The target is the flagella basal body P-ring formation protein FlgA C-terminal domain-containing protein from Leptospira interrogans.

Target sequence: MHIDWTIKDSKHEKVLSTFRIFSKGRDFIPEAVVRSVSKILASIPPSGSVLKVKDEDLIVNVGALDGLKKGSKIQIYNSSGKSGEATIEEIDYFLSRAVPDNGINGLKTISEGDRIFWKR

Starting nanobody sequence, with each chain numbered sequentially as shown: QLQLVESGGGLVQPGGSLRLSCEASGFTFSRPKMGWYRQAPGKQRELVANILRSGGTNYADSVKGRFTISRDNAKNTVYLQMNSLRPEDTAIYYCAKIGLGPSGEDRYYWGKGTPVTVSS

The two are predicted to dock like this:
């Protein structure tokens, strides 16, 4: 027996992960639930939010303590899907300033509360 | 360590011109938001002009059409061309770098200032 999971950020139209849990025997349901929860937690990529849109840059609520550094690429999503990409230019412990890859035009599709994702 | 060194101030007659320079050092090659501010005796420091990472500019109403801010990123230098100077432009002029504060606010890094006197 198996359970198919699709983990989605429904507010930002982003599929975060897909996976299948296999389980057999009389303990199928409890085991599948525990393994599903564990897999769900491990499959969520590092994420944050757009805190402010200032001048021509973004302030985001993730920083060095989240594994970001100057030059890190981030992807930005809203309820309609991908709204932009940006590069970290200035970094603090808990927040950073990011530059949209498409300059000022890239800011037109980005709003406060948009979700941010990056690869480790 | 970040260092901002202003130059080009002096005594000038009304209607004259001056060009201020601010040479920056002690940070990596980038195009930070920069500004010129001024402080007359007994008054608070006020914005004169700023220049964004992209080169976009903003001016105080009192200097629009007379002052021009510009930047040479290869030289890490910001300029303020001041034309049609008036006695009320008399002040100490400060160069500033505007960075990221720990709560997302503007964090100012100031130079020592260069005095400008406009008098007959």
């Amino acid at each position: 027996m198996h359970i198919d999971w699709t983990i989605k950020d429904s507010k930002h139209e982003k599929v975060l992960s897909t996976f299948r849990i296999f389980s057999k025997g009389r303990d199928f349901i409890p085991e599948a639930v525990v393994r599903s929860v564990s897999k769900i937690l491990a499959s969520i990529p590092p994420s944050g939010s757009v805190l402010k849109v200032k001048d021509e840059d973004l302030i985001v609520n993730v920083g060095a303590l989240d594994g970001l550094k100057k030059g890190s690429k981030i992807q930005i999503y809203n309820s309609s899907g991908k709204s932009g990409e940006a590069t970290i230019e200035e970094i603090d412990y808990f927040l950073s300033r990011a530059v949209p890859d498409n300059g000022i035009n890239g800011l037109k599709t980005i709003s406060e509360g948009d979700r941010i994702f990056w690869k480790r | 360590q970040l260092q901002l060194v202003e130059s080009g101030g002096g005594l000038v007659q009304p209607g004259g011109s001056l060009r201020l320079s601010c040479e920056a050092s002690g940070f990596t090659f980038s195009r930070p938001k920069m500004g010129w501010y001024r402080q007359a005796p007994g008054k608070q420091r006020e914005l004169v002009a700023n220049i964004l990472r992209s080169g976009g500019t903003n001016y105080a109403d009192s200097v629009k059409g007379r002052f021009t801010i510009s930047r040479d990123n290869a030289k890490n230098t910001v300029y303020l061309q001041m034309n049609s100077l008036r006695p009320e432009d008399t002040a100490i002029y400060y160069c500033a770098k505007i960075g990221l504060g720990p709560s997302g606010e503007d964090r100012y890094y100031w130079g020592k200032g260069t005095p400008v006197t406009v008098s007959s």

All structures and binding effects here are computed predictions rather than measurements.

The first round makes the swap S54A in the binder's CDR2. As long as S54A is included, the binder is predicted to underperform the starting design. S54 hydrogen bonds to target E56 through both its backbone and its side chain, whereas the alanine variant cannot be placed reliably on the target. Alanine has no hydroxyl, which suggests that this small polar group helps position the loop. The starting design remains the current lead.

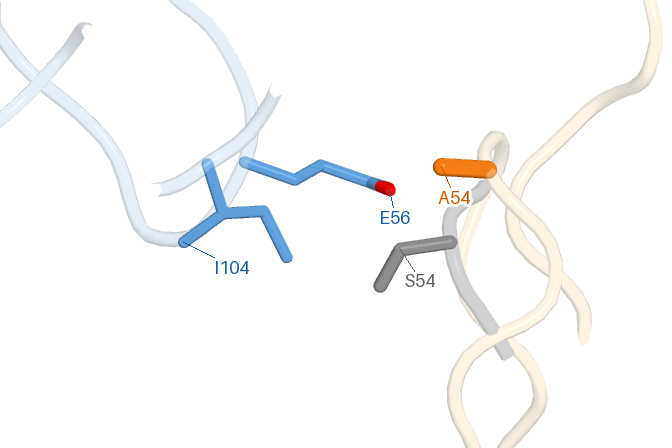
S54A is shown near target E56 and I104, with the old side chain gray, the new one orange and target residues blue. These views use one predicted model apiece and draw its polar contacts as dashes; the text goes by what most predictions agree on, which may be fewer bonds.

The next round combines L100R and P102L in CDR3. This variant probably binds much worse, according to the prediction, and is set aside. Binder L100 rests against target I59, E90, L95 and S96 and makes a backbone hydrogen bond to E90, while binder P102 only grazes target D92 and L95. No dependable binding geometry emerges after the swaps. A charged arginine may suit the partly hydrophobic patch poorly, but its effect cannot be separated from the loss of proline.

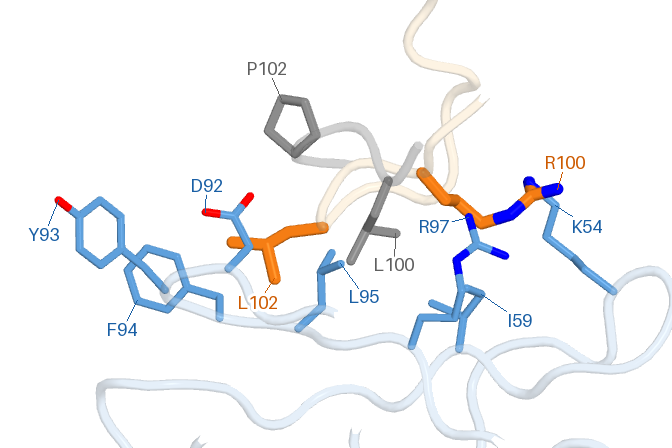
L100R and P102L are overlaid on the earlier design's pose, near target residues including I59, D92 and L95.

L52G in CDR2 is then paired with S103Y in CDR3. The variant is expected to bind far less avidly than the current lead, so neither swap is kept. Binder L52 lies against target D55 and E56, and binder S103 just brushes target L95. The variant's contacts are uncertain. Glycine removes a packing surface and loosens the backbone, while tyrosine adds bulk at the edge of the site, and either could be responsible.

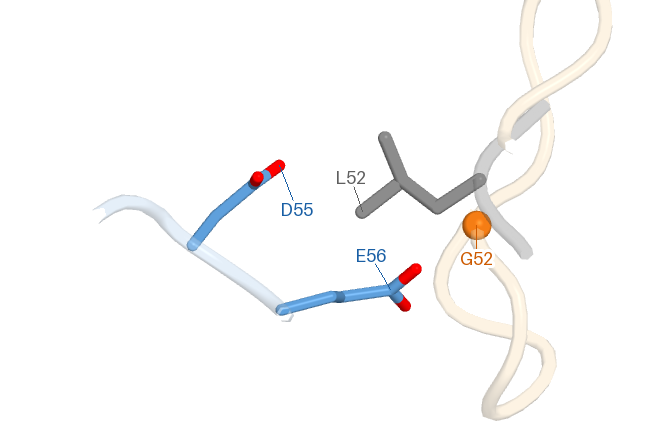
L52G is shown beside target D55 and E56.

The following round makes G99H in CDR3. With this swap included, the binder is predicted to outbind the current lead. Glycine scarcely reaches target E90, but histidine packs against it and forms a hydrogen bond, a plausible gain from offering a polar ring to a carboxylate.

The binder also shifts on the target. Its R31 gains a salt bridge to target E89, its K33 packs against target D55, and its R53 hydrogen bonds to the backbone of target E56. In exchange, binder R53 leaves target V99, and binder L100 loses its packing with target I59 and its backbone bond to E90. The benefit may therefore reflect the whole rearrangement. The G99H variant becomes the current lead.

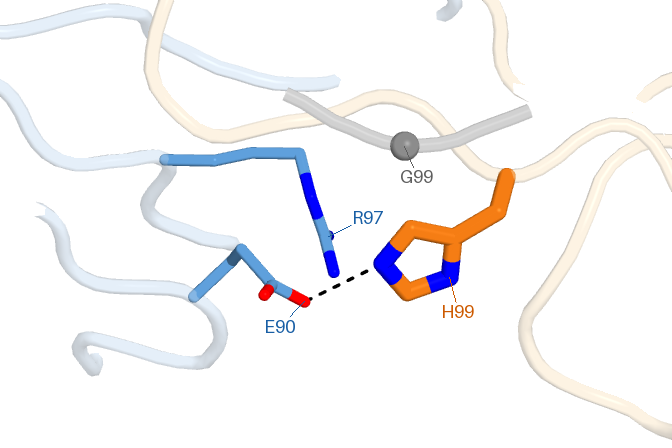
G99H is shown with target E90 and R97.

Next comes K33A in CDR1. The modelled variant probably binds much worse, and lysine stays. Binder K33 both packs against target D55 and forms a salt bridge with it. Alanine is short and uncharged, and the variant has no well-defined placement. A positive charge within reach of this aspartate appears to be an important anchor.

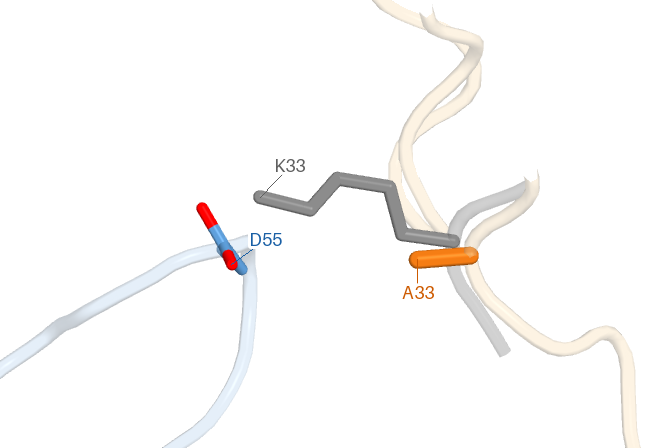
K33A is overlaid on the earlier design's pose beside target D55.

Another CDR1 round makes R31Y. The variant is expected to bind far less avidly than the current lead and is dropped. Binder R31 lies along target E89 and pairs with its charge. Tyrosine can pack and donate a hydrogen bond, but no trustworthy arrangement is found for it, which suggests that the salt bridge matters.

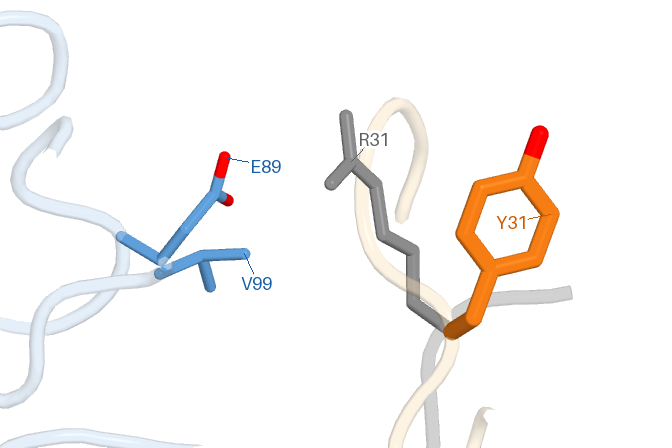
R31Y is shown with target E89 and V99.

Back in CDR3, the next swap is H99Y. As long as it is present, the binder is predicted to fall far behind the current lead, so histidine is retained. Binder H99 packs against target E90 and hydrogen bonds to it, while the tyrosine variant cannot be positioned with confidence. Tyrosine carries its donor at the far tip of the ring rather than within it, which may be an awkward geometry for this glutamate.

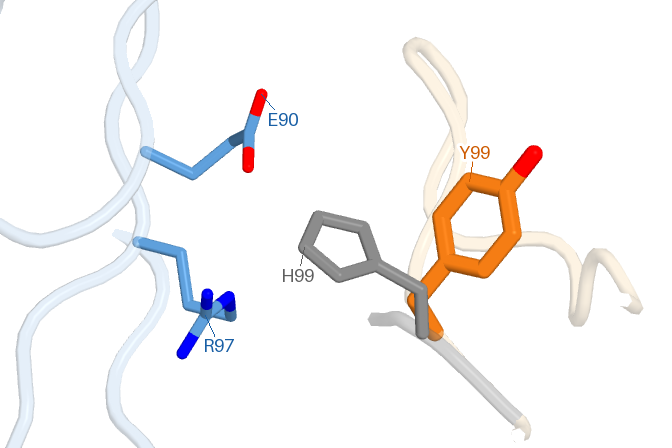
H99Y is overlaid on the earlier design's pose near target E90 and R97.

P102K follows in the same loop. By the computed result, this variant probably binds much worse, and it is not kept. In the current lead, binder P102 nestles against target E90, I91, D92 and S96. Lysine might seem a match for the nearby acids, yet it yields no reliable complex. The compact ring and restricted backbone of proline probably count for more here than an added charge.

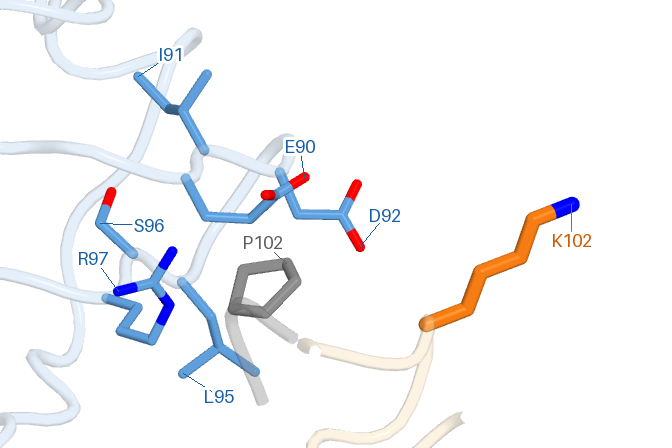
P102K is overlaid on the earlier design's pose among target E90, I91, D92, L95, S96 and R97.

The next round joins L100S and D106R in CDR3. The variant is predicted to bind far less avidly than the current lead, and both swaps are discarded. Binder L100 now packs against target K54 and R97, with a backbone hydrogen bond to R97. Binder D106 forms a salt bridge with target K54 but sits near the like charge of target D55. The variant's own contacts are unresolved. Serine offers little nonpolar surface and arginine could repel target K54, so either may contribute.

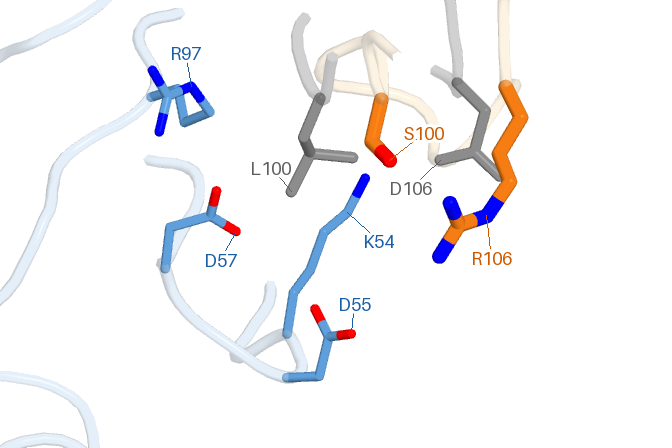
L100S and D106R are shown with target K54, D55, D57 and R97.

P102S and G104Y are tried together next. With both included, the binder is expected to underperform the current lead by a wide margin, and neither is carried forward. Binder P102 fits against target E90, I91, D92 and S96, and the backbone of binder G104 hydrogen bonds to target K54. No clear binding mode is found for the variant. Proline and glycine both have unusual backbone preferences, so replacing either may reshape CDR3.

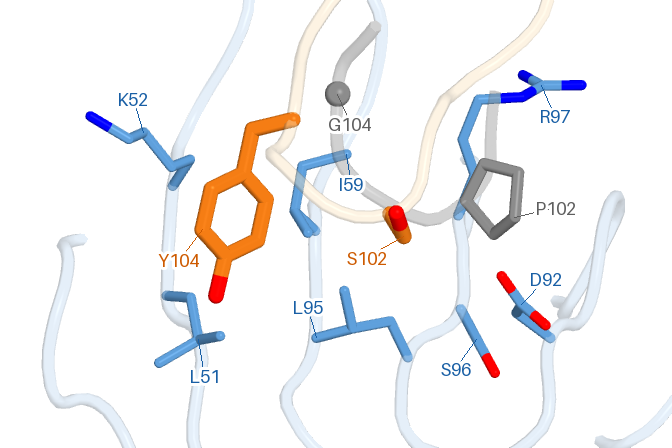
G104Y and P102S are shown with target residues including K52, I59, D92 and S96.

The following CDR3 swap is G101F. The variant probably binds better, as modelled, and becomes the current lead. Binder G101 has only glancing contact with target I59, E90 and R97, and phenylalanine still only skims I59 and E90, so its own contacts do not explain the gain. Elsewhere, binder L100 gains packing against target D57 and I59, while binder R53 comes near the like charge of target R97. The benefit may be indirect, through the way the loop seats L100.

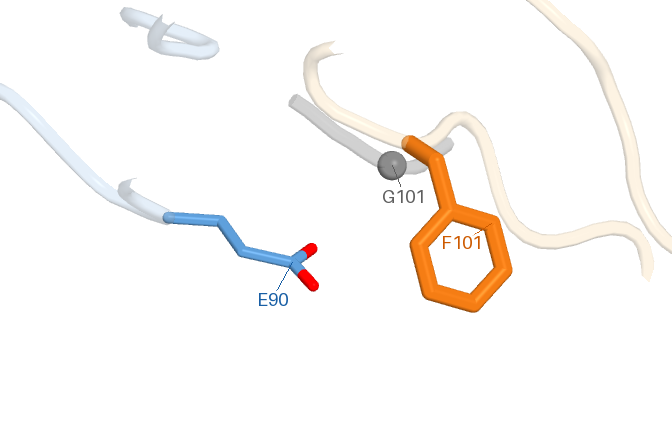
G101F is shown beside target E90.

P102I is then combined with D106E. This variant is expected to bind far less avidly than the current lead and is set aside. Binder P102 contacts target E90, I91, D92, L95 and S96, and binder D106 pairs with target K54. The variant has no dependable placement. Glutamate keeps the charge but extends its reach, and isoleucine stays nonpolar but lacks the ring that restrains the backbone. The round does not isolate either effect.

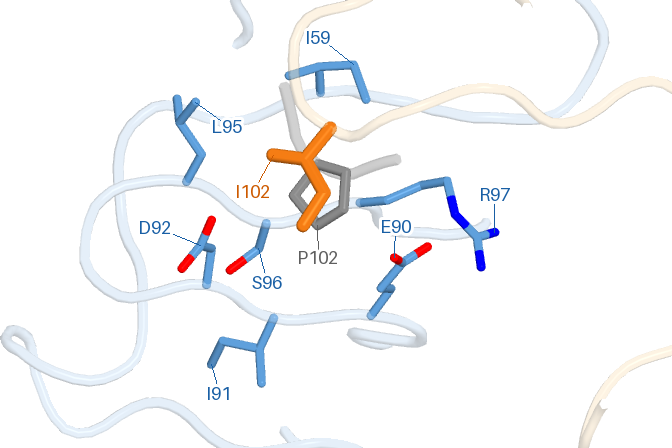
P102I is shown among target I59, E90, I91, D92, L95, S96 and R97.

The next round pairs H99W with D106Y in CDR3. As long as both are included, the binder is predicted to outbind the current lead. Tryptophan preserves the hydrogen bond that histidine makes to target E90 and adds packing against target E89, E90 and R97. Like histidine, it has a donor within its ring system, but it presents a broader face.

At binder position 106, tyrosine trades the salt bridge with target K54 for packing against that lysine and a hydrogen bond to target D55. A neutral donor may suit these adjacent opposite charges well. Binder L100 loses its contact with target D57. Neither swap can be credited alone, and both pass into the new current lead.

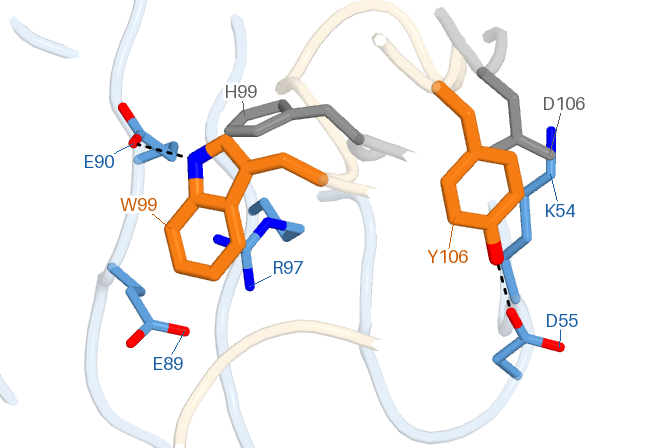
H99W and D106Y are shown with target K54, D55, E89, E90 and R97.

P102F comes next. The prediction is that this variant probably binds much worse, so proline stays. Phenylalanine keeps proline's contacts with target I91, D92, L95 and S96 but loses E90, and binder W99 no longer packs against target E89. The larger ring seems to be accommodated at some cost to the loop's fit, though these modest changes do not fully explain so large a drop.

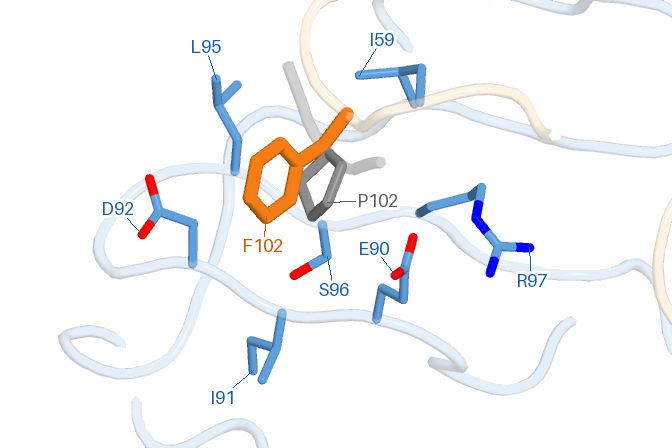
P102F is shown with target residues including E90, I91, D92, L95 and S96.

Another round makes P102L alone. The variant is expected to bind far less avidly than the current lead and is dropped. Leucine meets target E90, S96 and R97, giving up proline's contacts with I91, D92 and L95. Binder W99 loses its packing with target E89 and its hydrogen bond to E90. Binder R31 replaces R53 as the positive charge near target R97, and binder K33 gains packing with target D55. Removing proline thus appears to disturb contacts well beyond its own position.

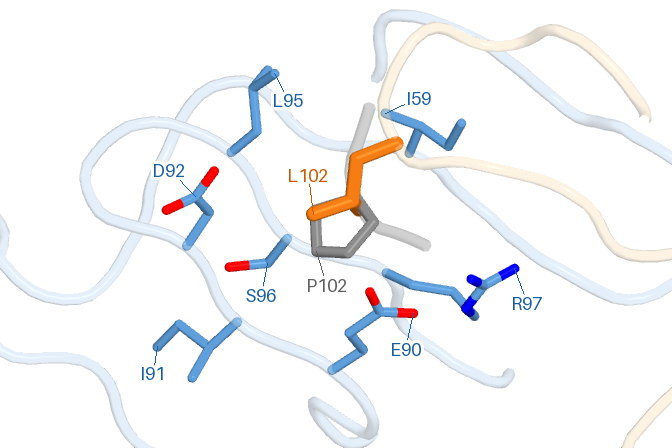
P102L is shown with target residues including E90, S96 and R97.

In CDR2, the next swap is R53H. With it included, the binder is predicted to trail the current lead badly, and arginine is retained. Binder R53 forms a salt bridge with target D57, packs against E56 and V99, and hydrogen bonds to E56. Histidine still packs and hydrogen bonds at target E56 and avoids the like charge of target R97, but it loses D57 and V99. Binder R31 picks up target V99, while binder Y106 loses its packing with target K54. The shorter, mostly neutral histidine probably cannot make up for the salt bridge.

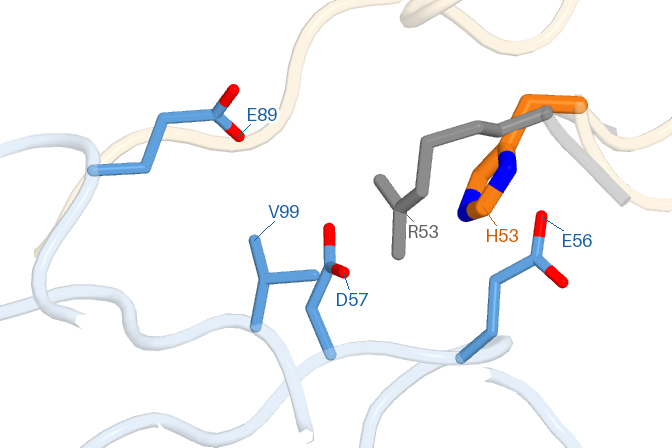
R53H is shown with target E56, D57, E89 and V99.

G104D follows in CDR3. The modelled variant probably binds much worse and is not kept. Binder G104 hydrogen bonds through its backbone to target K54. Although aspartate could in principle pair with that lysine, no reliable arrangement emerges. The loop may need a conformation or a close approach that glycine permits.

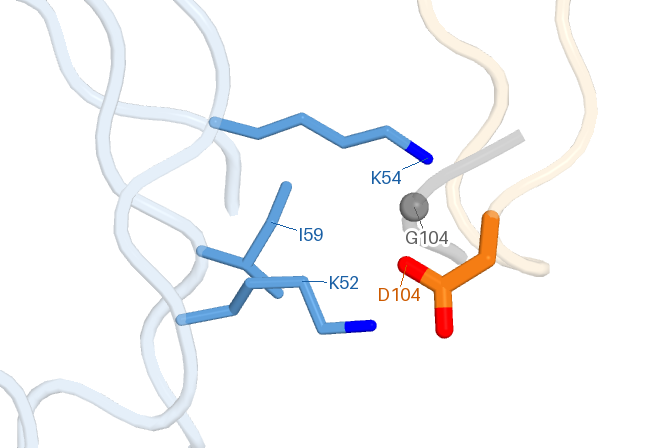
G104D is overlaid on the earlier design's pose near target K52, K54 and I59.

The best design of the series differs from the start by G99W, G101F and D106Y. It is predicted to bind far better than the starting nanobody, and its interface is modelled with confidence.

Final sequence: QLQLVESGGGLVQPGGSLRLSCEASGFTFSRPKMGWYRQAPGKQRELVANILRSGGTNYADSVKGRFTISRDNAKNTVYLQMNSLRPEDTAIYYCAKIWLFPSGEYRYYWGKGTPVTVSS

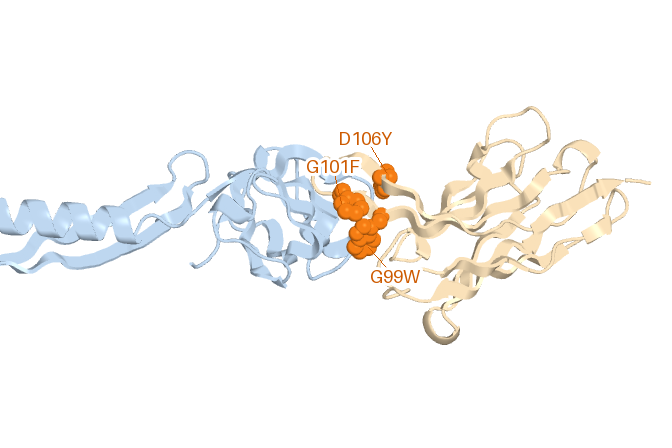
The final complex is shown with the target pale blue, the binder pale orange and the side chains that differ from the start as orange spheres.

Against this target, the predictions favor a binder that meets the acidic residues with long, positive side chains: binder R31 for target E89, K33 for target D55, and R53 for target D57. In CDR2 they also favor the hydroxyl of S54 at target E56, with binder L52 packing alongside, although that leucine is varied only in a paired swap.

In CDR3, the predictions favor a ring with a nitrogen donor at position 99 facing target E90, and proline at 102 against the target surface around I91 and S96. They prefer phenylalanine to glycine at 101, perhaps indirectly, and glycine at 104 beside target K54. Nonpolar L100 against target K54, I59 and R97, and aromatic Y106 against target K54 and D55, complete the preferred loop, with evidence from paired swaps only. The changes they disfavor include removing the binder's positive anchors, placing tyrosine at 99, and replacing P102 or G104, even with a residue whose charge seems to complement the target.